Interviewer: What is the target, and where does the binder meet it?

Designer: It is a TIGR02391 family protein from Pseudomonas, possibly just one domain of it. The binder, a nanobody, meets a site made of helices and loops, where hydrophobic side chains lie among charged ones. All the structures and binding effects we discuss are computed, and none is measured.

Interviewer: The target sequence is: MIFGYIDLAVRFFDSPDLAISTAFRRLEDIVRDRIGVYDKSGSNLFKRAFEGDQSVLHWDDLDRGEQTGKSGLFVAVFLAYRNPRAHREMITDPSEAVREFMLINQLYILEALSIPRVNDVSV

The starting nanobody is: QVQLQESGGGLVQAGGSLRLSCAASGSIFSVNSMGWYRQAPGKQRELVAHSGRSGYANYADSVKGRFTISRDNAKNTVYLQMNSLKPEDTAVYYCNARVLDYYGGGYDYWGQGTQVTVSS

Co-folded model of the target and the binder:
């Protein structure tokens, strides 16, 4: 059973920056485990998972632009918000931390709604 | 917490038909998608058909035109109508459901499997 982010949401106000950092790390682990690719992290992981017609995961009933937008959101959020936290100590204002946490929550929802791509092509 | 119950497998001659059923029960907030996988001896498990929340259906190329997936959302039940069966369709068929919790987390559940054997 994968716990998702619910325990982090319950404890968010105890340590917002820790909850945010843990949420990013768990999302990577969730996606890595789903697609079975353990040598990738960050944007390369999310590109393998969601980007392009050969992606491992996708969203049903969406056009190509919507697929591209949703896959790109993972990459952009990690570059904009997770990477700075990996390089610097951060004490985030509580109202800003809530907004960042909600943005990460949207990525969890997108991951949860994603389904495996049917792949009938022989290797 | 969530259980999947498969039924409808069995032995059938080539060209015949079978209908598989799978019902999800237990503590269910929302079912995102349901689908069917199969695993033949000595092969890896493969996705056969998948039905999303909107009723959108997706099929492996090897079964398109022969298999039809459908859902009864009121019963959290998925069906696989298998027509024009071939010996290469012989496998254990597994039901899968992706269930969402209240906070949007996704969890995969699996049935025990049902044997489908197609004789030539």

Numbering runs sequentially along each chain, with no antibody scheme. Each step makes one substitution in the template, meaning the best design so far. What happens with Y to W at position 103, in the binder's CDR3?

Designer: The tyrosine rests against target I6. With tryptophan, predicted binding is essentially unchanged, and the template stays as it is. The larger ring meets the same isoleucine, so its extra surface apparently finds nothing more to hold.

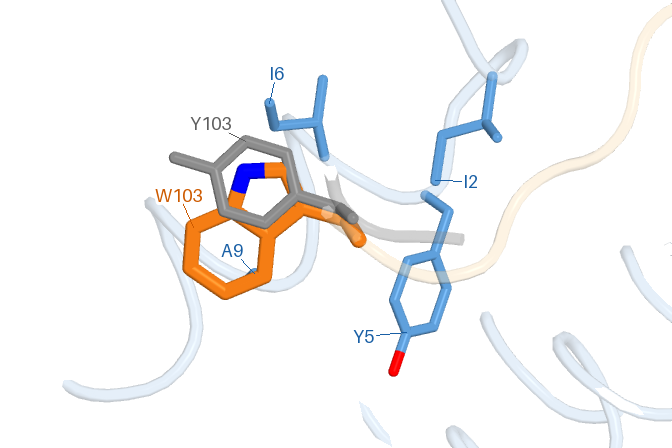
Y to W at position 103 near target I2, Y5, I6 and A9, with the old side chain gray, the new one orange and target residues blue. The close-ups each come from a single predicted structure, whose polar contacts are dashed; the text counts only contacts that most of the models share.

Interviewer: What about N to L at position 32, in CDR1?

Designer: The asparagine lies against target L113. The substitution is predicted to weaken binding and is dropped. Pairing two leucines sounds reasonable, but the variant cannot be placed reliably on the target, so its contacts offer no explanation.

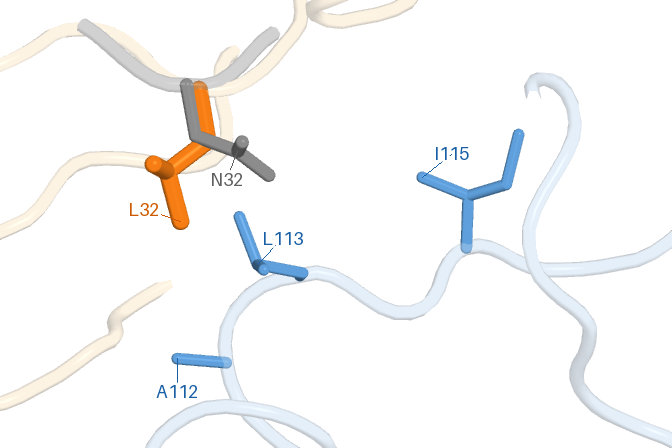
N to L at position 32, with target A112, L113 and I115.

Interviewer: And Y to L at position 107, in CDR3?

Designer: This tyrosine contacts target M1 and F3. Predicted affinity stays about level, and the template keeps tyrosine. Leucine makes no consistent contact with the target, which suggests that the ring's contacts contribute little.

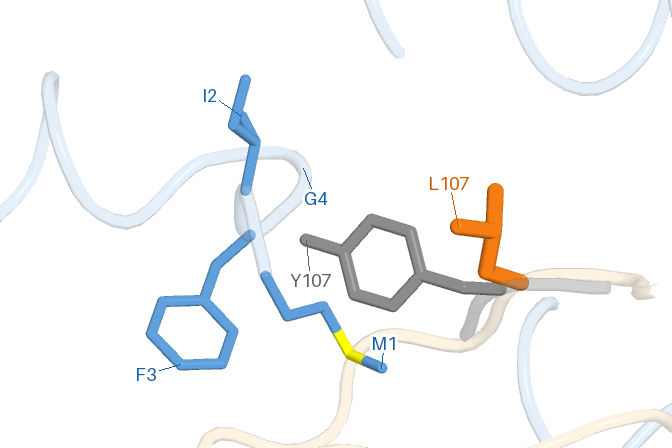
Y to L at position 107, with target M1, I2, F3 and G4.

Interviewer: How does S to L at position 33 fare?

Designer: This CDR1 serine only grazes target I115. Leucine is expected to reduce affinity, so serine stays. The variant's placement is uncertain. There may be too little room for a larger side chain, but that is a guess.

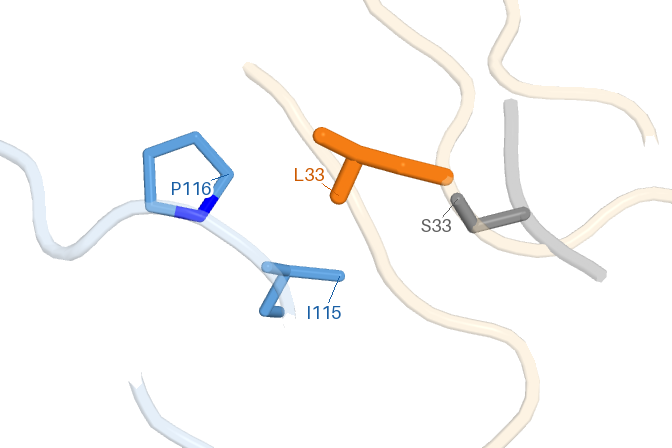
S to L at position 33, beside target I115 and P116.

Interviewer: What does L to I at position 100 do?

Designer: The leucine, in CDR3, sits against target A112. Predicted binding is about the same, and leucine is retained. Isoleucine reaches the same alanine, so an aliphatic side chain of equal size seems to serve despite its different branching.

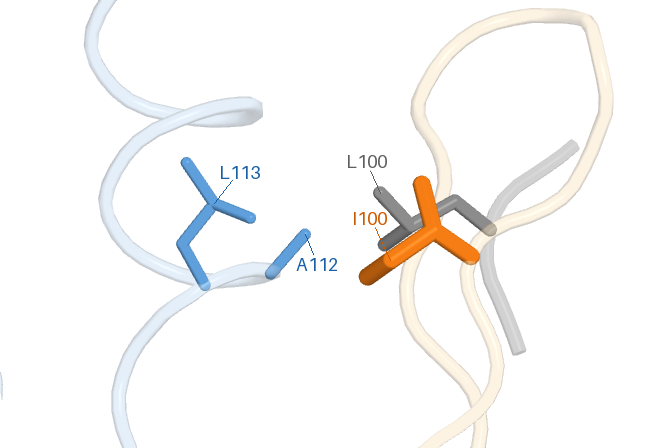
L to I at position 100, with target A112 and L113.

Interviewer: And L to W at position 100?

Designer: Starting again from leucine against target A112, predicted affinity decreases, and the substitution is set aside. No dependable arrangement emerges for this complex. Since isoleucine is tolerated, I would infer that the spot suits a medium hydrophobic side chain and that tryptophan is too bulky.

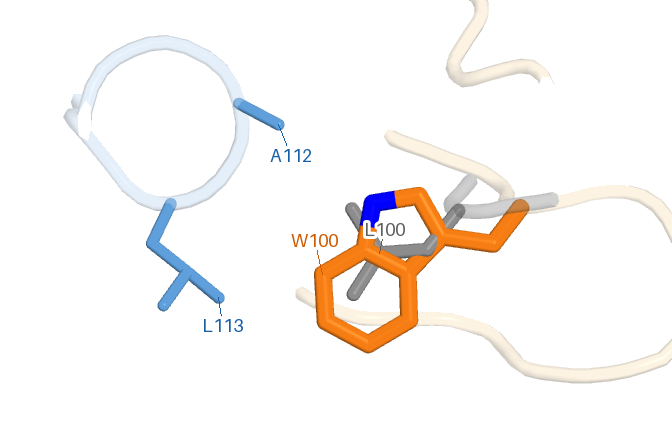
L to W at position 100, laid onto the earlier design's pose, with target A112 and L113.

Interviewer: What comes of Y to F at position 103?

Designer: The tyrosine's partner is target I6. Removing its hydroxyl leaves predicted affinity much as it is, and the template stands. Phenylalanine keeps the contact with that isoleucine, so the hydroxyl appears dispensable.

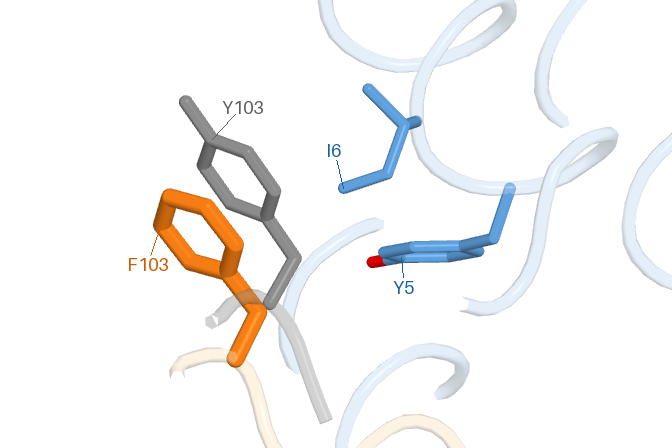
Y to F at position 103, near target Y5 and I6.

Interviewer: And Y to L at position 103?

Designer: This takes away the ring that lies on target I6. Predicted binding is again roughly unchanged, and tyrosine remains. It is unclear how this variant sits, so I cannot say that the contact survives. Still, with three replacements making little difference, the position seems tolerant of different hydrophobic side chains.

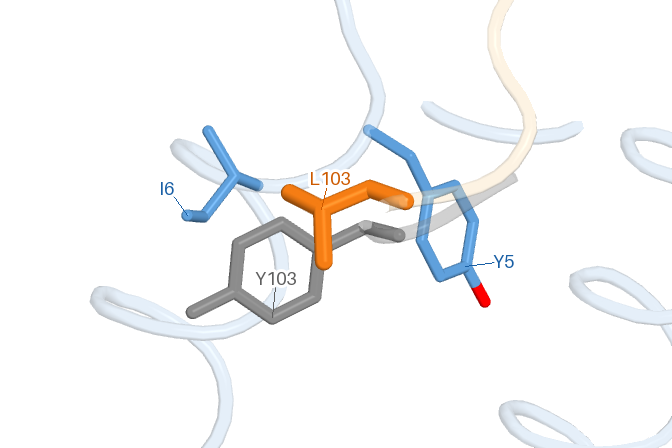
Y to L at position 103, near target Y5 and I6.

Interviewer: What about R to P at position 53, in CDR2?

Designer: The arginine only brushes target D60, despite their opposite charges. Proline is predicted to strengthen binding greatly, and this variant becomes the template. Its ring settles against target D60, and contacts appear elsewhere: binder H50 meets target P116, binder S54 meets target D61, and binder D108 forms a salt bridge with target R34. Proline restricts the backbone, so it may hold CDR2 in a shape that lets the whole nanobody seat more closely.

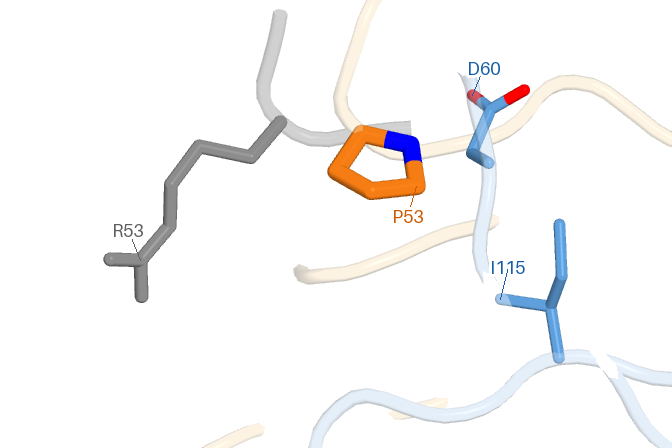
R to P at position 53, with target D60 and I115.

Interviewer: From that template, what does P to I at position 53 do?

Designer: It replaces the proline resting on target D60. Predicted affinity is far lower, so proline stays. The isoleucine variant has no trustworthy placement. Hydrophobic character alone seems insufficient here, which points toward proline's compact shape or its hold on the backbone.

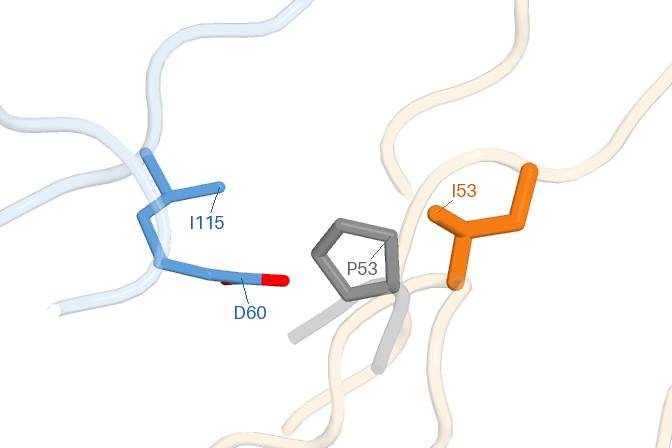
P to I at position 53, with target D60 and I115.

Interviewer: How about R to H at position 98, in CDR3?

Designer: The arginine forms a salt bridge with target E111 and a hydrogen bond to the backbone of target A112. It also lies against target A112 and R34, although R34 shares its positive charge. Histidine is expected to reduce affinity sharply and is not kept. Its contacts cannot be assigned with confidence, but histidine is shorter and mostly neutral, so it probably cannot reproduce those polar bonds. They seem to outweigh any repulsion between the two arginines.

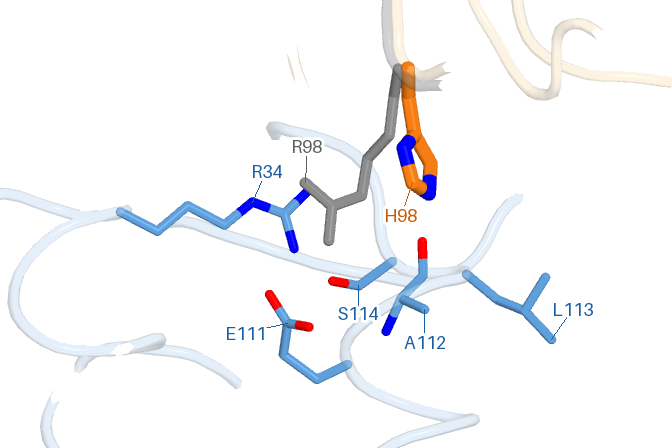
R to H at position 98, laid onto the earlier design's pose, with target R34, E111, A112, L113 and S114.

Interviewer: What follows from N to M at position 58?

Designer: This CDR2 asparagine contacts target V118. Predicted binding is reduced, and the template keeps asparagine. Methionine still meets the valine and also reaches target H58, but the salt bridge from binder D108 to target R34 disappears. The longer side chain may shift the binder, gaining a local contact at the expense of a more useful one elsewhere.

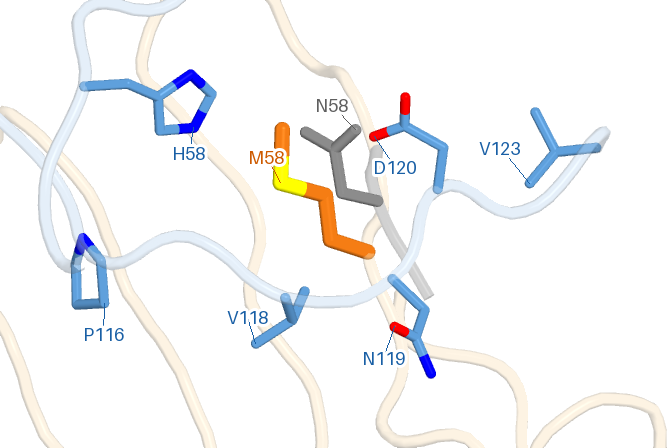
N to M at position 58, with target residues including H58, P116, V118 and N119.

Interviewer: And next door, Y to F at position 59?

Designer: The tyrosine makes only glancing contact with target V118. Predicted affinity decreases, so the substitution is dropped. Phenylalanine touches the valine just as lightly, while the template's backbone hydrogen bond between binder S54 and target D60 is lost. The hydroxyl might help position CDR2 indirectly, though the local contacts do not show how.

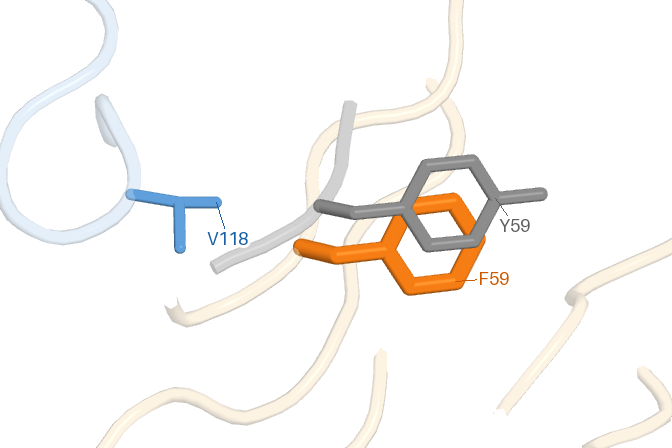
Y to F at position 59, beside target V118.

Interviewer: What happens with H to W at position 50?

Designer: The histidine, in CDR2, lies across target I115 and P116. Tryptophan is predicted to weaken binding, and histidine stays. The larger ring contacts the same two residues, so the contacts leave the result unexplained. The smaller ring may simply fit better.

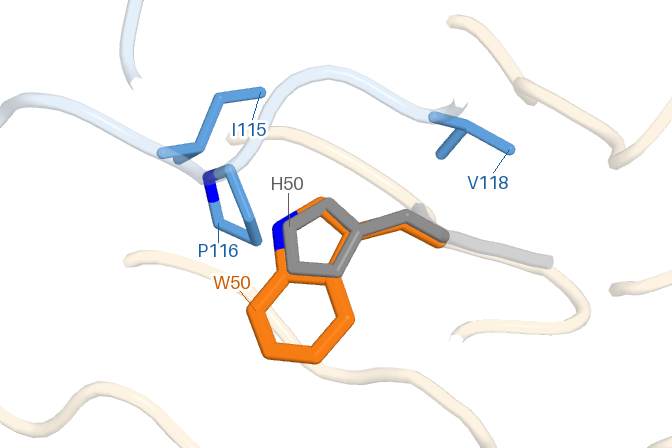
H to W at position 50, with target I115, P116 and V118.

Interviewer: How does G to I at position 52 turn out?

Designer: This CDR2 glycine is just within reach of target D60 and I115. Predicted affinity decreases steeply, and glycine is retained. Isoleucine merely skims those two and target D61. Meanwhile binder L47 and H50 both lose target P116, and binder P53 comes away from target D60. The added side chain probably acts as a wedge where the loop needs to approach closely, or it may disfavor a backbone shape that glycine allows.

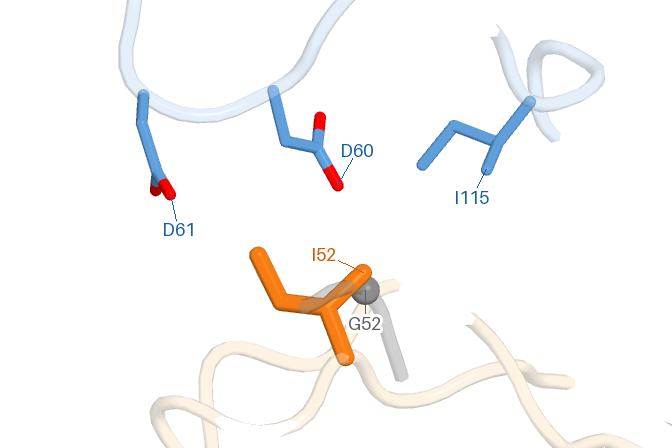
G to I at position 52, with target D60, D61 and I115.

Interviewer: And P to G at position 53?

Designer: That removes the ring lying against target D60. Predicted binding is greatly reduced, so the template keeps proline. Glycine hardly reaches the aspartate, and the backbone hydrogen bond to it passes from binder S54 to binder G52, suggesting a rearranged loop. Arginine, isoleucine and glycine all fall far short of proline, which fits a need for its constrained ring.

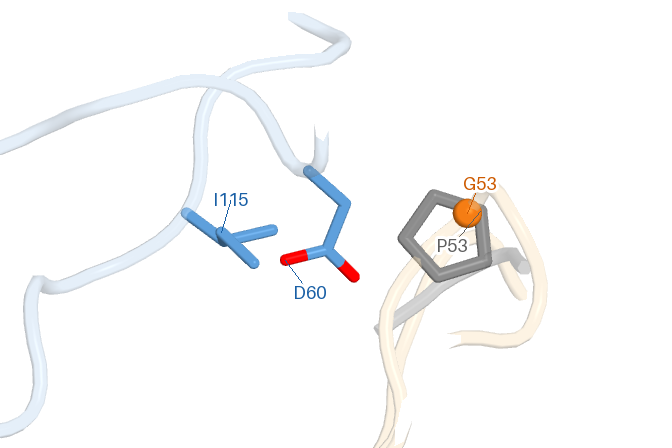
P to G at position 53, with target D60 and I115.

Interviewer: What about Y to A at position 56, also in CDR2?

Designer: The tyrosine rests on target D60 in the starting design but only brushes it in the current template. Alanine is expected to enhance affinity, and this variant becomes the template. Its contact with the aspartate is just as faint, so no new interaction at this position explains the gain. Perhaps removing a large, underused ring lets the neighboring residues settle more easily.

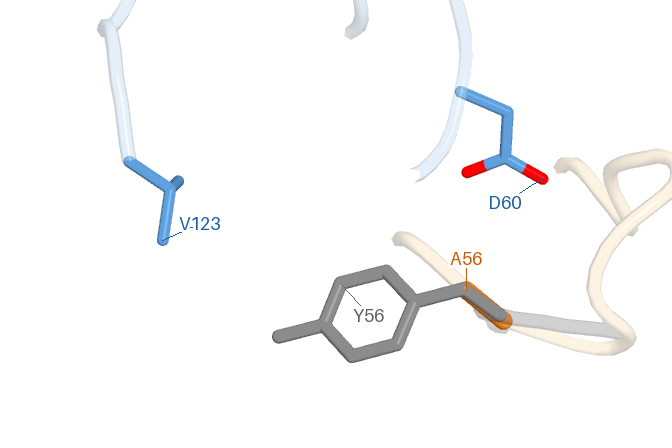
Y to A at position 56, with target D60 and V123.

Interviewer: Which design comes out best overall?

Designer: The one combining R to P at position 53 with Y to A at position 56. Its predicted affinity is far higher than that of the starting nanobody, although confidence in the modelled interface is only moderate.

Its sequence is: QVQLQESGGGLVQAGGSLRLSCAASGSIFSVNSMGWYRQAPGKQRELVAHSGPSGAANYADSVKGRFTISRDNAKNTVYLQMNSLKPEDTAVYYCNARVLDYYGGGYDYWGQGTQVTVSS

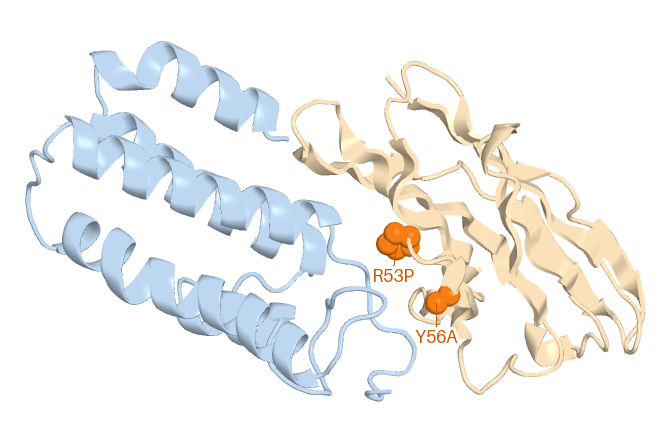
The whole final complex, with the target pale blue, the binder pale orange and the side chains that differ from the start, P53 and A56, as orange spheres.

Interviewer: So what does this target want from a binder?

Designer: The predictions favor a compact, constrained CDR2 against the target loop carrying D60 and D61. In the binder, that means glycine at 52, proline at 53 and a small alanine at 56, with S54 hydrogen bonding to target D60.

Along the target stretch from I115 to N119, they favor keeping binder H50 and N58 over the larger or more hydrophobic replacements tried, and tyrosine over phenylalanine at 59. The framework takes part too: binder L47 covers target P116 and V118, while the binder's own D61 joins Y59 in hydrogen bonding to target N119.

In CDR3, they favor arginine at 98 to engage target E111 and the nearby backbone, and a medium aliphatic side chain at 100 against target A112 and L113. Binder D108 pairs with target R34, though no substitution tests it, and the same goes for binder L47, S54 and D61. Binder positions 103 and 107 look more forgiving.

The predictions argue against replacing binder P53 or R98, putting leucine at 32 or 33, or adding bulk at 50, 52 or 100. At this site they favor loop shape and well-placed polar bonds over extra hydrophobic surface.